The target was the phosphocarrier protein HPr from Borreliaceae, a small protein of a family that relays phosphoryl groups in bacterial sugar uptake.

Target sequence: MVKKEATIKAINGLHVRPASTFVKRAKEYISDVSIEADGKSVSGKSLFRLQTLELSVGKKLLVCADGADEERAANELAELIESFKE

Starting nanobody, numbered sequentially rather than by an antibody scheme: QVQLVESGGGLVQAGGSLRLSCAASGYTSSTYDMGWYRQAPGKERELVAGIITSDGATYYADSVKGRFTISRDNAKNTVYLQMNSLKPEDTAVYYCAAFSPYDDAFAYWGQGTQVTVSS

Predicted starting complex, target first:
């Protein structure tokens, strides 16, 4: 299992549109992907569950990946999260 | 094909109550996670309440906790949002969403129902 920290840069947070983009990318990895924030952990491959974290701009989270491609998954998904601007 | 139809919106005075309904067709609501979203003018659509199909667990945004209750009637293939103690800031178009167990990145949306809370 690999954990990588990311910070929300999107002004409107990880709302429905960027959340959908994240989930689509996360499903391309073999690893199980989860997001940890505020003492909660949810699947990073579930659009609904991801949104229950209420990830606003400036919030820190951990991208957790466990599987054959865990290091690539955690790194690339953390970069993706920080790439959202709106 | 999957369709969601919201109803129950309207104009209500602050402190009042409304019950929204989301009737589903083209699938059974018992297999999809369900959510209620709202969008006020000039704002992004936000999750208000949700229900997890597998165990019935519920989620509420902090702004509505204690005032709103989501529930599901599987026999009627319908999800409800009971909204009590309504405030002007609850004014928005409310949307029902269904999250496919076959493609978790995708949601089906209803057309929305307007809720207007006057002071």
């Amino acid at each position: 299992m690999v954990k990588k920290e990311a910070t929300i840069k999107a002004i409107n947070g990880l709302h429905v549109r960027p959340a959908s983009t994240f989930v689509k990318r996360a499903k391309e990895y073999i690893s199980d992907v989860s997001i940890e924030a505020d003492g909660k952990s949810v699947s990073g491959k579930s659009l609904f569950r991801l949104q229950t974290l209420e990830l606003s701009v400036g919030k820190k989270l951990l991208v957790c990946a466990d599987g054959a491609d865990e290091e690539r998954a955690a790194n690339e998904l953390a970069e993706l999260i920080e790439s959202f601007k709106e | 094909q999957v369709q969601l139809v919201e109803s129950g919106g309207g104009l209500v005075q602050a402190g009042g109550s409304l019950r929204l309904s989301c009737a589903a067709s083209g699938y059974t609501s018992s297999t999809y996670d369900m959510g209620w979203y709202r969008q006020a003018p000039g704002k992004e659509r936000e999750l208000v309440a949700g229900i997890i199909t597998s165990d019935g667990a519920t989620y509420y945004a902090d702004s509505v906790k204690g005032r709103f209750t989501i529930s599901r009637d599987n026999a009627k293939n319908t999800v409800y949002l009971q909204m009590n103690s309504l405030k002007p800031e609850d004014t928005a178009v409310y949307y029902c969403a269904a999250f496919s167990p076959y493609d978790d990145a995708f949601a089906y949306w209803g057309q929305g129902t307007q809720v207007t809370v006057s002071s």

The site on HPr was largely helical. Leu47 and Phe48 formed a hydrophobic patch, bordered by Ser46, Arg49, Gln51, Thr52 and Glu54, with Val16, Ser20, Val23, Lys24 and Lys27 nearby. All structures, and all verdicts on whether binding rose, fell or held, were computed rather than measured. Each mutant was built from and compared with the reference, the best design up to that point.

## Mutant 1

With F99Y and A105P, both in CDR3, predicted affinity came out behind the reference. Tyr99 still lay against the target's Leu47 and Phe48. Proline, lacking an amide hydrogen, gave up Ala105's backbone hydrogen bond to the target's Ser20, and the binder's Asp104 lost its backbone bond to Leu47. These losses plausibly explained the decline.

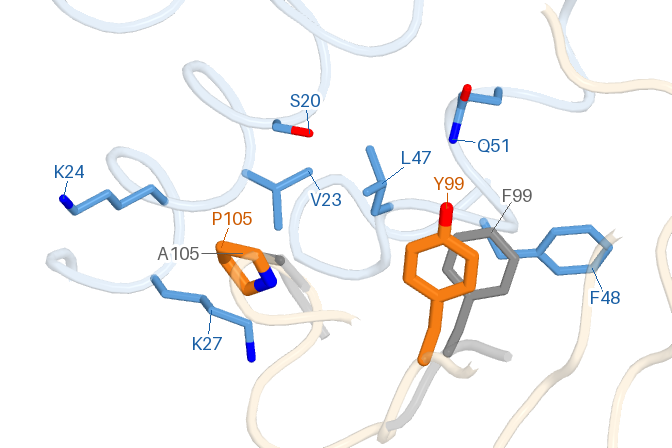
A105P and F99Y near the target's Ser20, Val23, Leu47 and Phe48, with old side chains gray, new ones orange and target residues blue. These views use one predicted model apiece and draw its polar contacts as dashes; a bond that most other predictions lack is treated as absent in the text.

## Mutant 2

Evaluating I52A with F99G suggested much poorer binding. No reliable complex emerged. Ile52 in CDR2 and Phe99 had both covered the target's Phe48, so shrinking them probably stripped away hydrophobic contact.

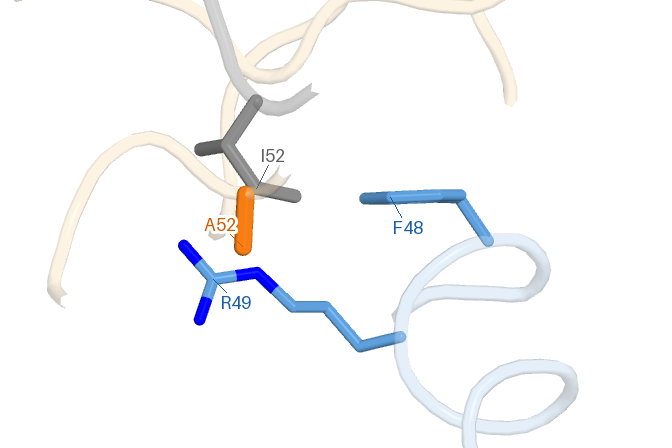
I52A beside the target's Phe48 and Arg49.

## Mutant 3

D33E, G35Y and A105I gave a far looser predicted binder, with no dependable pose. The binder's Asp33 and Gly35, in CDR1, had bordered the target's Phe48, and Ala105 had rested on its Val23 and Lys24. Crowding at either spot was possible.

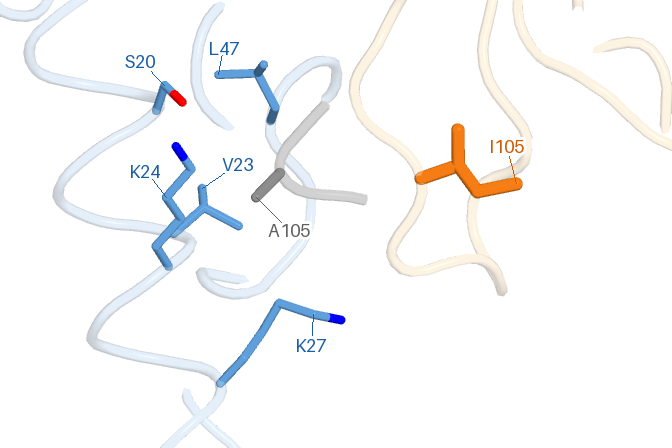
A105I overlaid on the earlier pose, near the target's Ser20, Val23 and Lys24.

## Mutant 4

The computed affinity with G50V, F99L and A105V fell far behind. The binding mode was unresolved. Branched side chains had replaced CDR2's Gly50, which grazed the target's Phe48, and the small Ala105, while position 99 lost its ring. Any of these could have spoiled the fit.

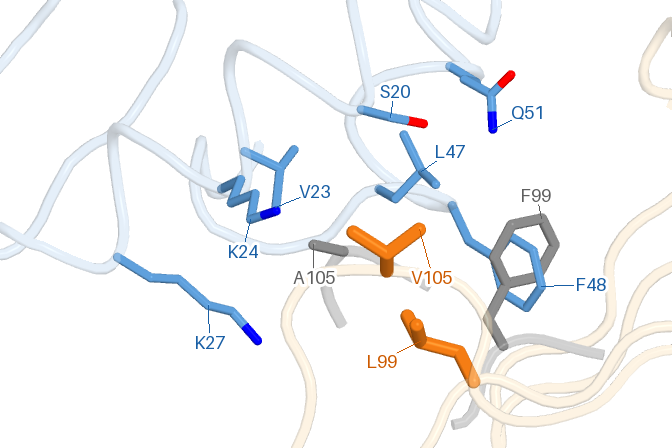
A105V and F99L near the target's Val23, Leu47 and Phe48.

## Mutant 5

Modelling G50T, I52L and F106Y indicated much weaker binding. No placement was convincing. The original residues had all bordered the target's Leu47–Phe48 patch, Gly50 and Phe106 only lightly, suggesting sensitivity to modest changes of shape there.

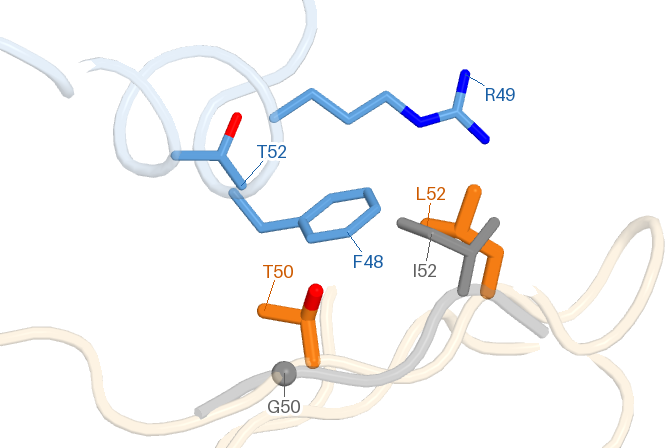
I52L and G50T beside the target's Phe48, Arg49 and Thr52.

## Mutant 6

I52F and Y59L, both in CDR2, made a looser predicted binder. Phe52 kept contact with the target's Phe48 and Arg49. Leu59 still reached its Thr52 but lost the packing and hydrogen bond that Tyr59 had made with Glu54, a possible cost of removing the ring.

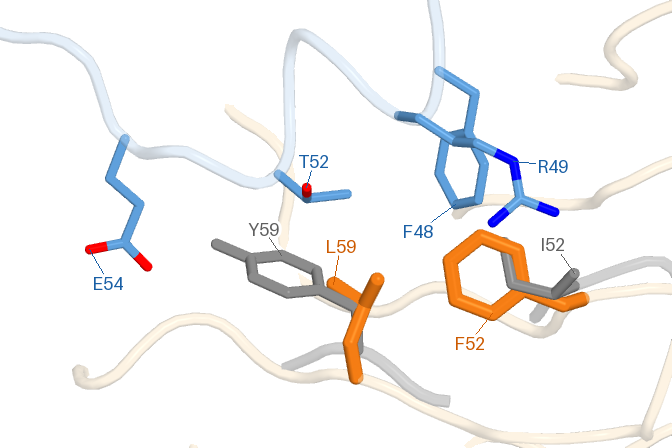
I52F and Y59L near the target's Phe48, Arg49, Thr52 and Glu54.

## Mutant 7

Predicted affinity with T53I, F99G and A105D dropped far below the reference. The pose was uncertain. The binder's Thr53 had made no stable contact, so likelier causes were the missing Phe99 ring and a carboxylate beside the target's hydrophobic Val23.

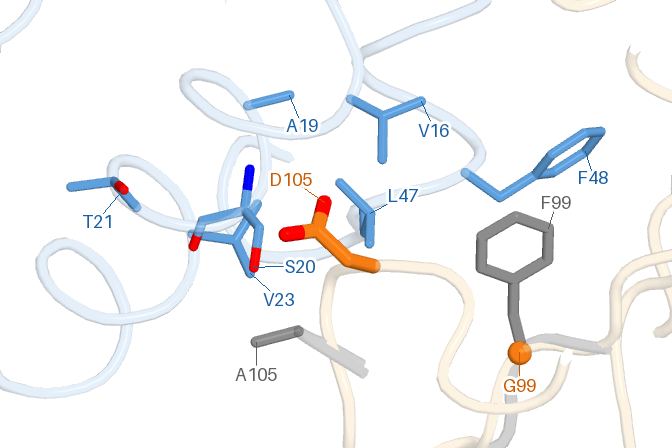
A105D and F99G overlaid on the earlier pose, near the target's Val23, Leu47 and Phe48.

## Mutant 8

Calculations on Y59F with D104E pointed to better binding, and this mutant became the reference. Phe59 stayed against the target's Thr52 and Glu54, showing that the tyrosine's hydrogen bond was dispensable. Glu104 preserved the packing on Ser46 and the backbone bond to Leu47 of HPr. The contacts did not explain the gain.

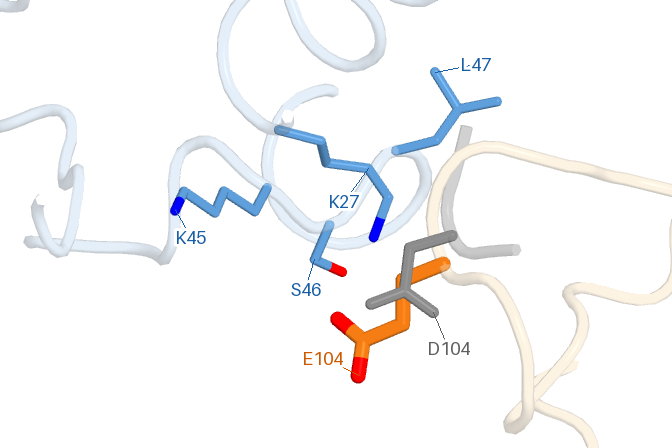
D104E near the target's Lys45, Ser46 and Leu47.

## Mutant 9

G50W and I51M yielded a much looser predicted binder, without a credible pose. Both CDR2 positions had only brushed the target's Phe48, and an indole in place of glycine may have found no room.

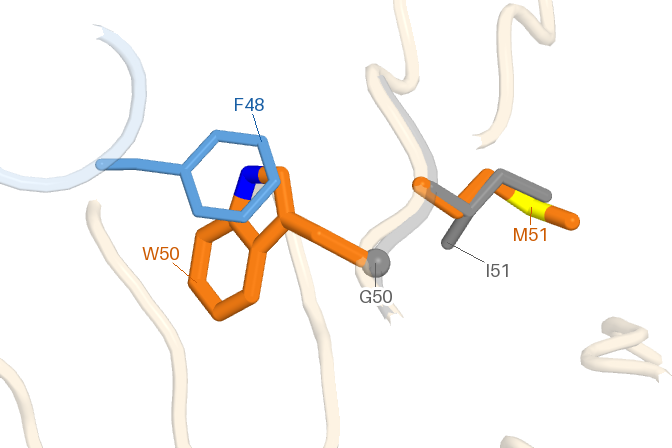
G50W and I51M overlaid on the earlier pose, beside the target's Phe48.

## Mutant 10

With D33E and the reversion F59Y, computed affinity lagged far behind. No pose was trustworthy. In the reference, Asp33 touched the target's Phe48 and formed a salt bridge with Arg49. Since Tyr59 had suited the starting complex, the longer acid at 33 was the likelier cause.

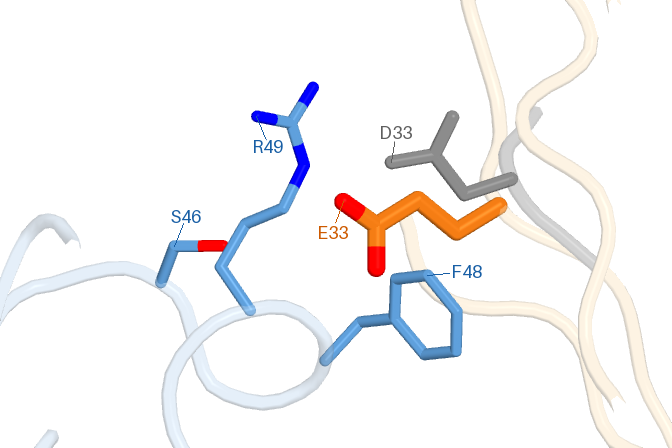
D33E overlaid on the earlier pose, near the target's Ser46, Phe48 and Arg49.

## Mutant 11

Modelling F99G with A105D suggested far poorer binding. The complex was again ill defined, so this pair was disruptive even without T53I. It removed the ring from the target's Leu47 and Phe48 and put a charge where alanine had met Val23 and Lys27.

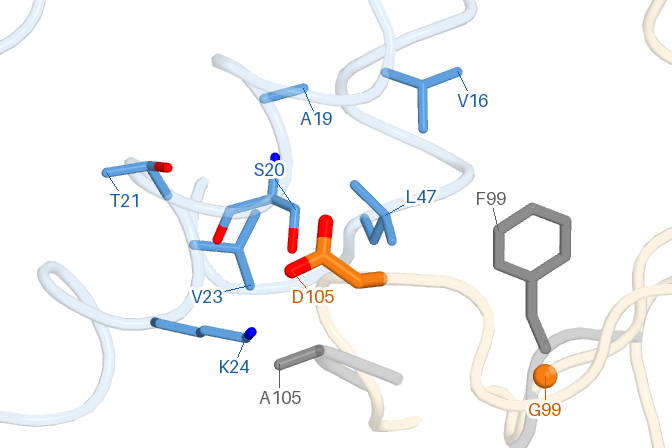
A105D and F99G overlaid on the earlier pose, near the target's Ser20, Val23 and Leu47.

## Mutant 12

D33R with F99L was predicted to bind much more loosely. No firm pose was found. Arginine replaced the partner of the target's Arg49 with a like charge, and leucine may have covered the hydrophobic patch less well than phenylalanine.

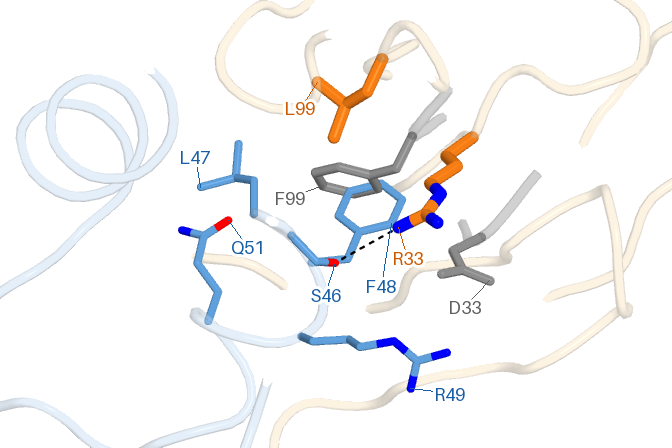
F99L and D33R near the target's Leu47, Phe48 and Arg49.

## Mutant 13

The predicted affinity with F59W, P101R and A105S came out ahead, and all three were carried forward. Trp59 kept the packing on the target's Thr52 and Glu54 and added a hydrogen bond to the Thr52 backbone. Ser105, still small, touched Lys24 as well as Val23 and Lys27. CDR3's position 101 made no lasting contact before or after. Individual contributions could not be separated.

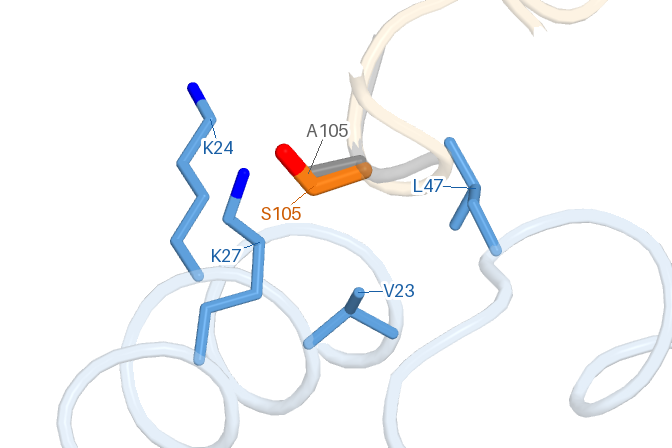
A105S beside the target's Val23, Lys24 and Lys27.

## Mutant 14

Calculations on I51E with F99Y indicated much poorer binding. Tyr99 retained its packing and even gained a hydrogen bond to the target's Gln51, while the binder's Glu51 stayed marginal to Phe48. The contacts left the loss unexplained, although a charge at this normally inward-facing position may have unsettled the nanobody.

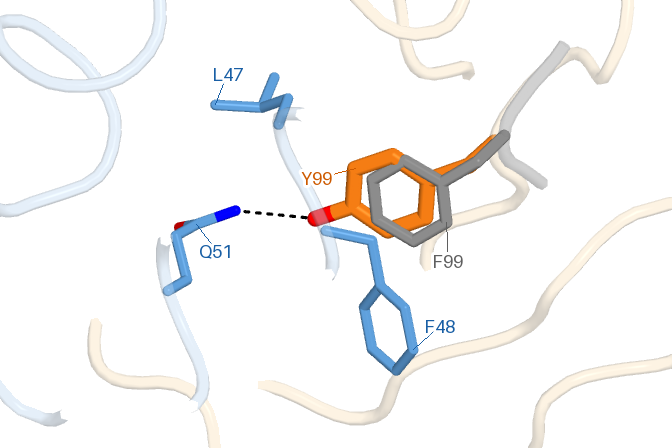
F99Y beside the target's Leu47, Phe48 and Gln51.

## Mutant 15

D33E and G50T produced a far looser predicted binder. Glu33 formed hydrogen bonds to the target's Ser46 and the backbone of Leu47 and Phe48, and Thr50 pressed against Phe48. These new contacts belonged to a different pose, however, suggesting that the larger side chains did not fit the old one.

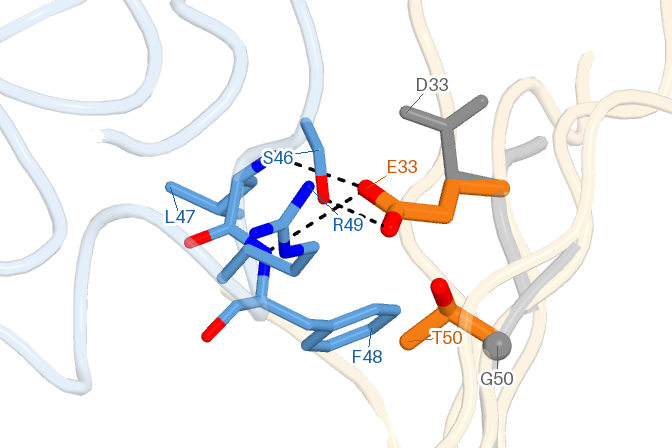
D33E and G50T near the target's Ser46, Leu47 and Phe48, with the old binder overlaid on the new pose.

## Mutant 16

With D33V and I52E, computed affinity moved far ahead, giving a new reference. Val33 offered the target's Phe48 a nonpolar neighbour in place of a carboxylate. Glu52 traded isoleucine's packing on Phe48 and Arg49 for a salt bridge with Arg49. The binder's Tyr32 also gained a hydrogen bond to Ser46, and its Ser105 a backbone bond to Ser20. Together, the substitutions appeared to put hydrophobic surface and charge where each suited HPr.

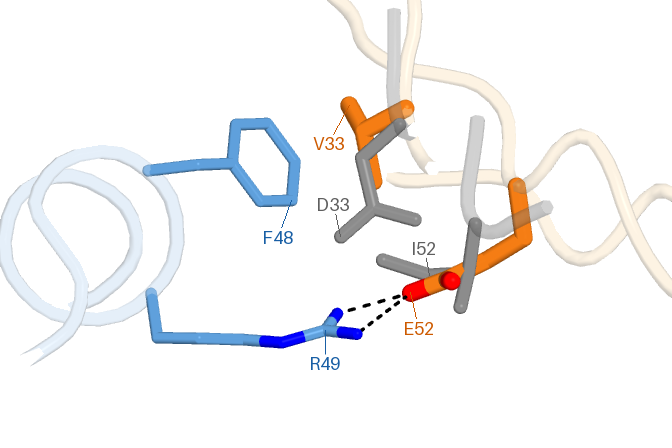
I52E and D33V beside the target's Phe48 and Arg49.

## Mutant 17

Evaluating Y32I with V33L suggested essentially unchanged binding, so the reference stayed. Leu33 still met the target's Phe48, but Ile32 lost the hydrogen bond to Ser46, and the binder's Ser105 lost its bond to Ser20. New contacts may have compensated, including a salt bridge from the binder's Glu104 to the target's Arg49.

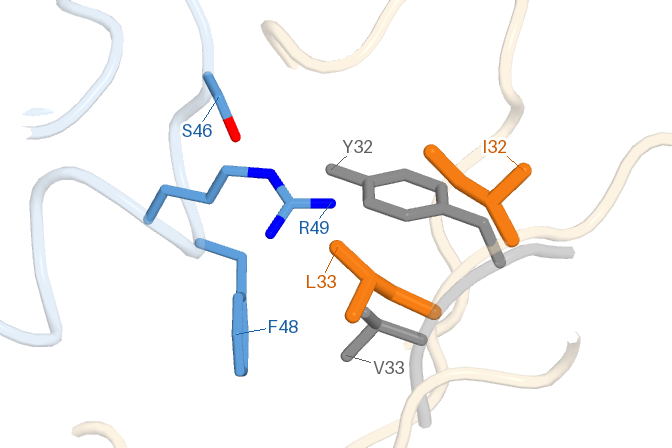
V33L and Y32I near the target's Ser46, Phe48 and Arg49.

## Mutant 18

S105R and F106E made a much looser predicted binder, with no reliable pose. Arginine brought bulk and positive charge toward the target's Lys24 and Lys27, while glutamate replaced a ring at the edge of its Leu47. Either could have been responsible.

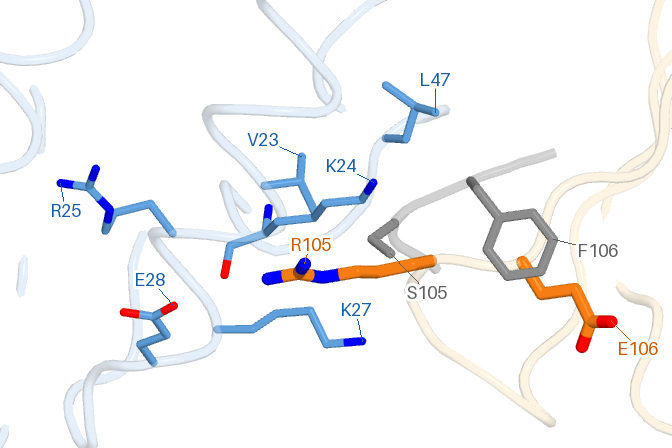
S105R and F106E overlaid on the earlier pose, near the target's Lys24, Lys27 and Leu47.

## What the target favored

The best design was mutant 16, carrying D33V, I52E, Y59W, P101R, D104E and A105S. Its interface was modelled with confidence, and it was predicted to bind far better than the starting nanobody.

Final sequence: QVQLVESGGGLVQAGGSLRLSCAASGYTSSTYVMGWYRQAPGKERELVAGIETSDGATWYADSVKGRFTISRDNAKNTVYLQMNSLKPEDTAVYYCAAFSRYDESFAYWGQGTQVTVSS

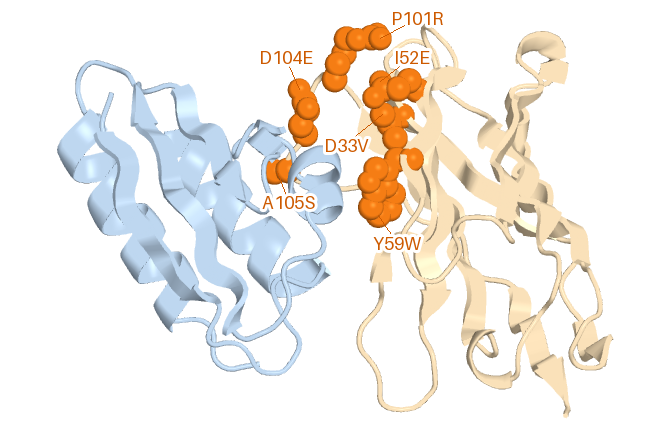
The final complex, with the target pale blue, the binder pale orange and side chains differing from the start as orange spheres.

The predictions favored a nonpolar cover for the target's Leu47 and Phe48, supplied by the binder's Phe99, its framework Leu47 and an aliphatic residue at 33. Around this, they favored acids facing basic residues, with the binder's Glu52 paired to Arg49 and its Asp103 to Lys27. An aromatic ring at 59 suited the target's Thr52 and Glu54, and the framework Tyr37 hydrogen-bonded to Gln51. In CDR3, the preferred arrangement was a backbone bond from Glu104 to the target's Leu47 and a small residue at 105, free to bond to Ser20.

The predictions disfavored replacing the binder's Phe99, enlarging Gly50, placing glutamate or arginine at 33, and putting proline, branched or charged side chains at 105. Because substitutions always came in groups, these cautions rest on recurring patterns rather than isolated effects.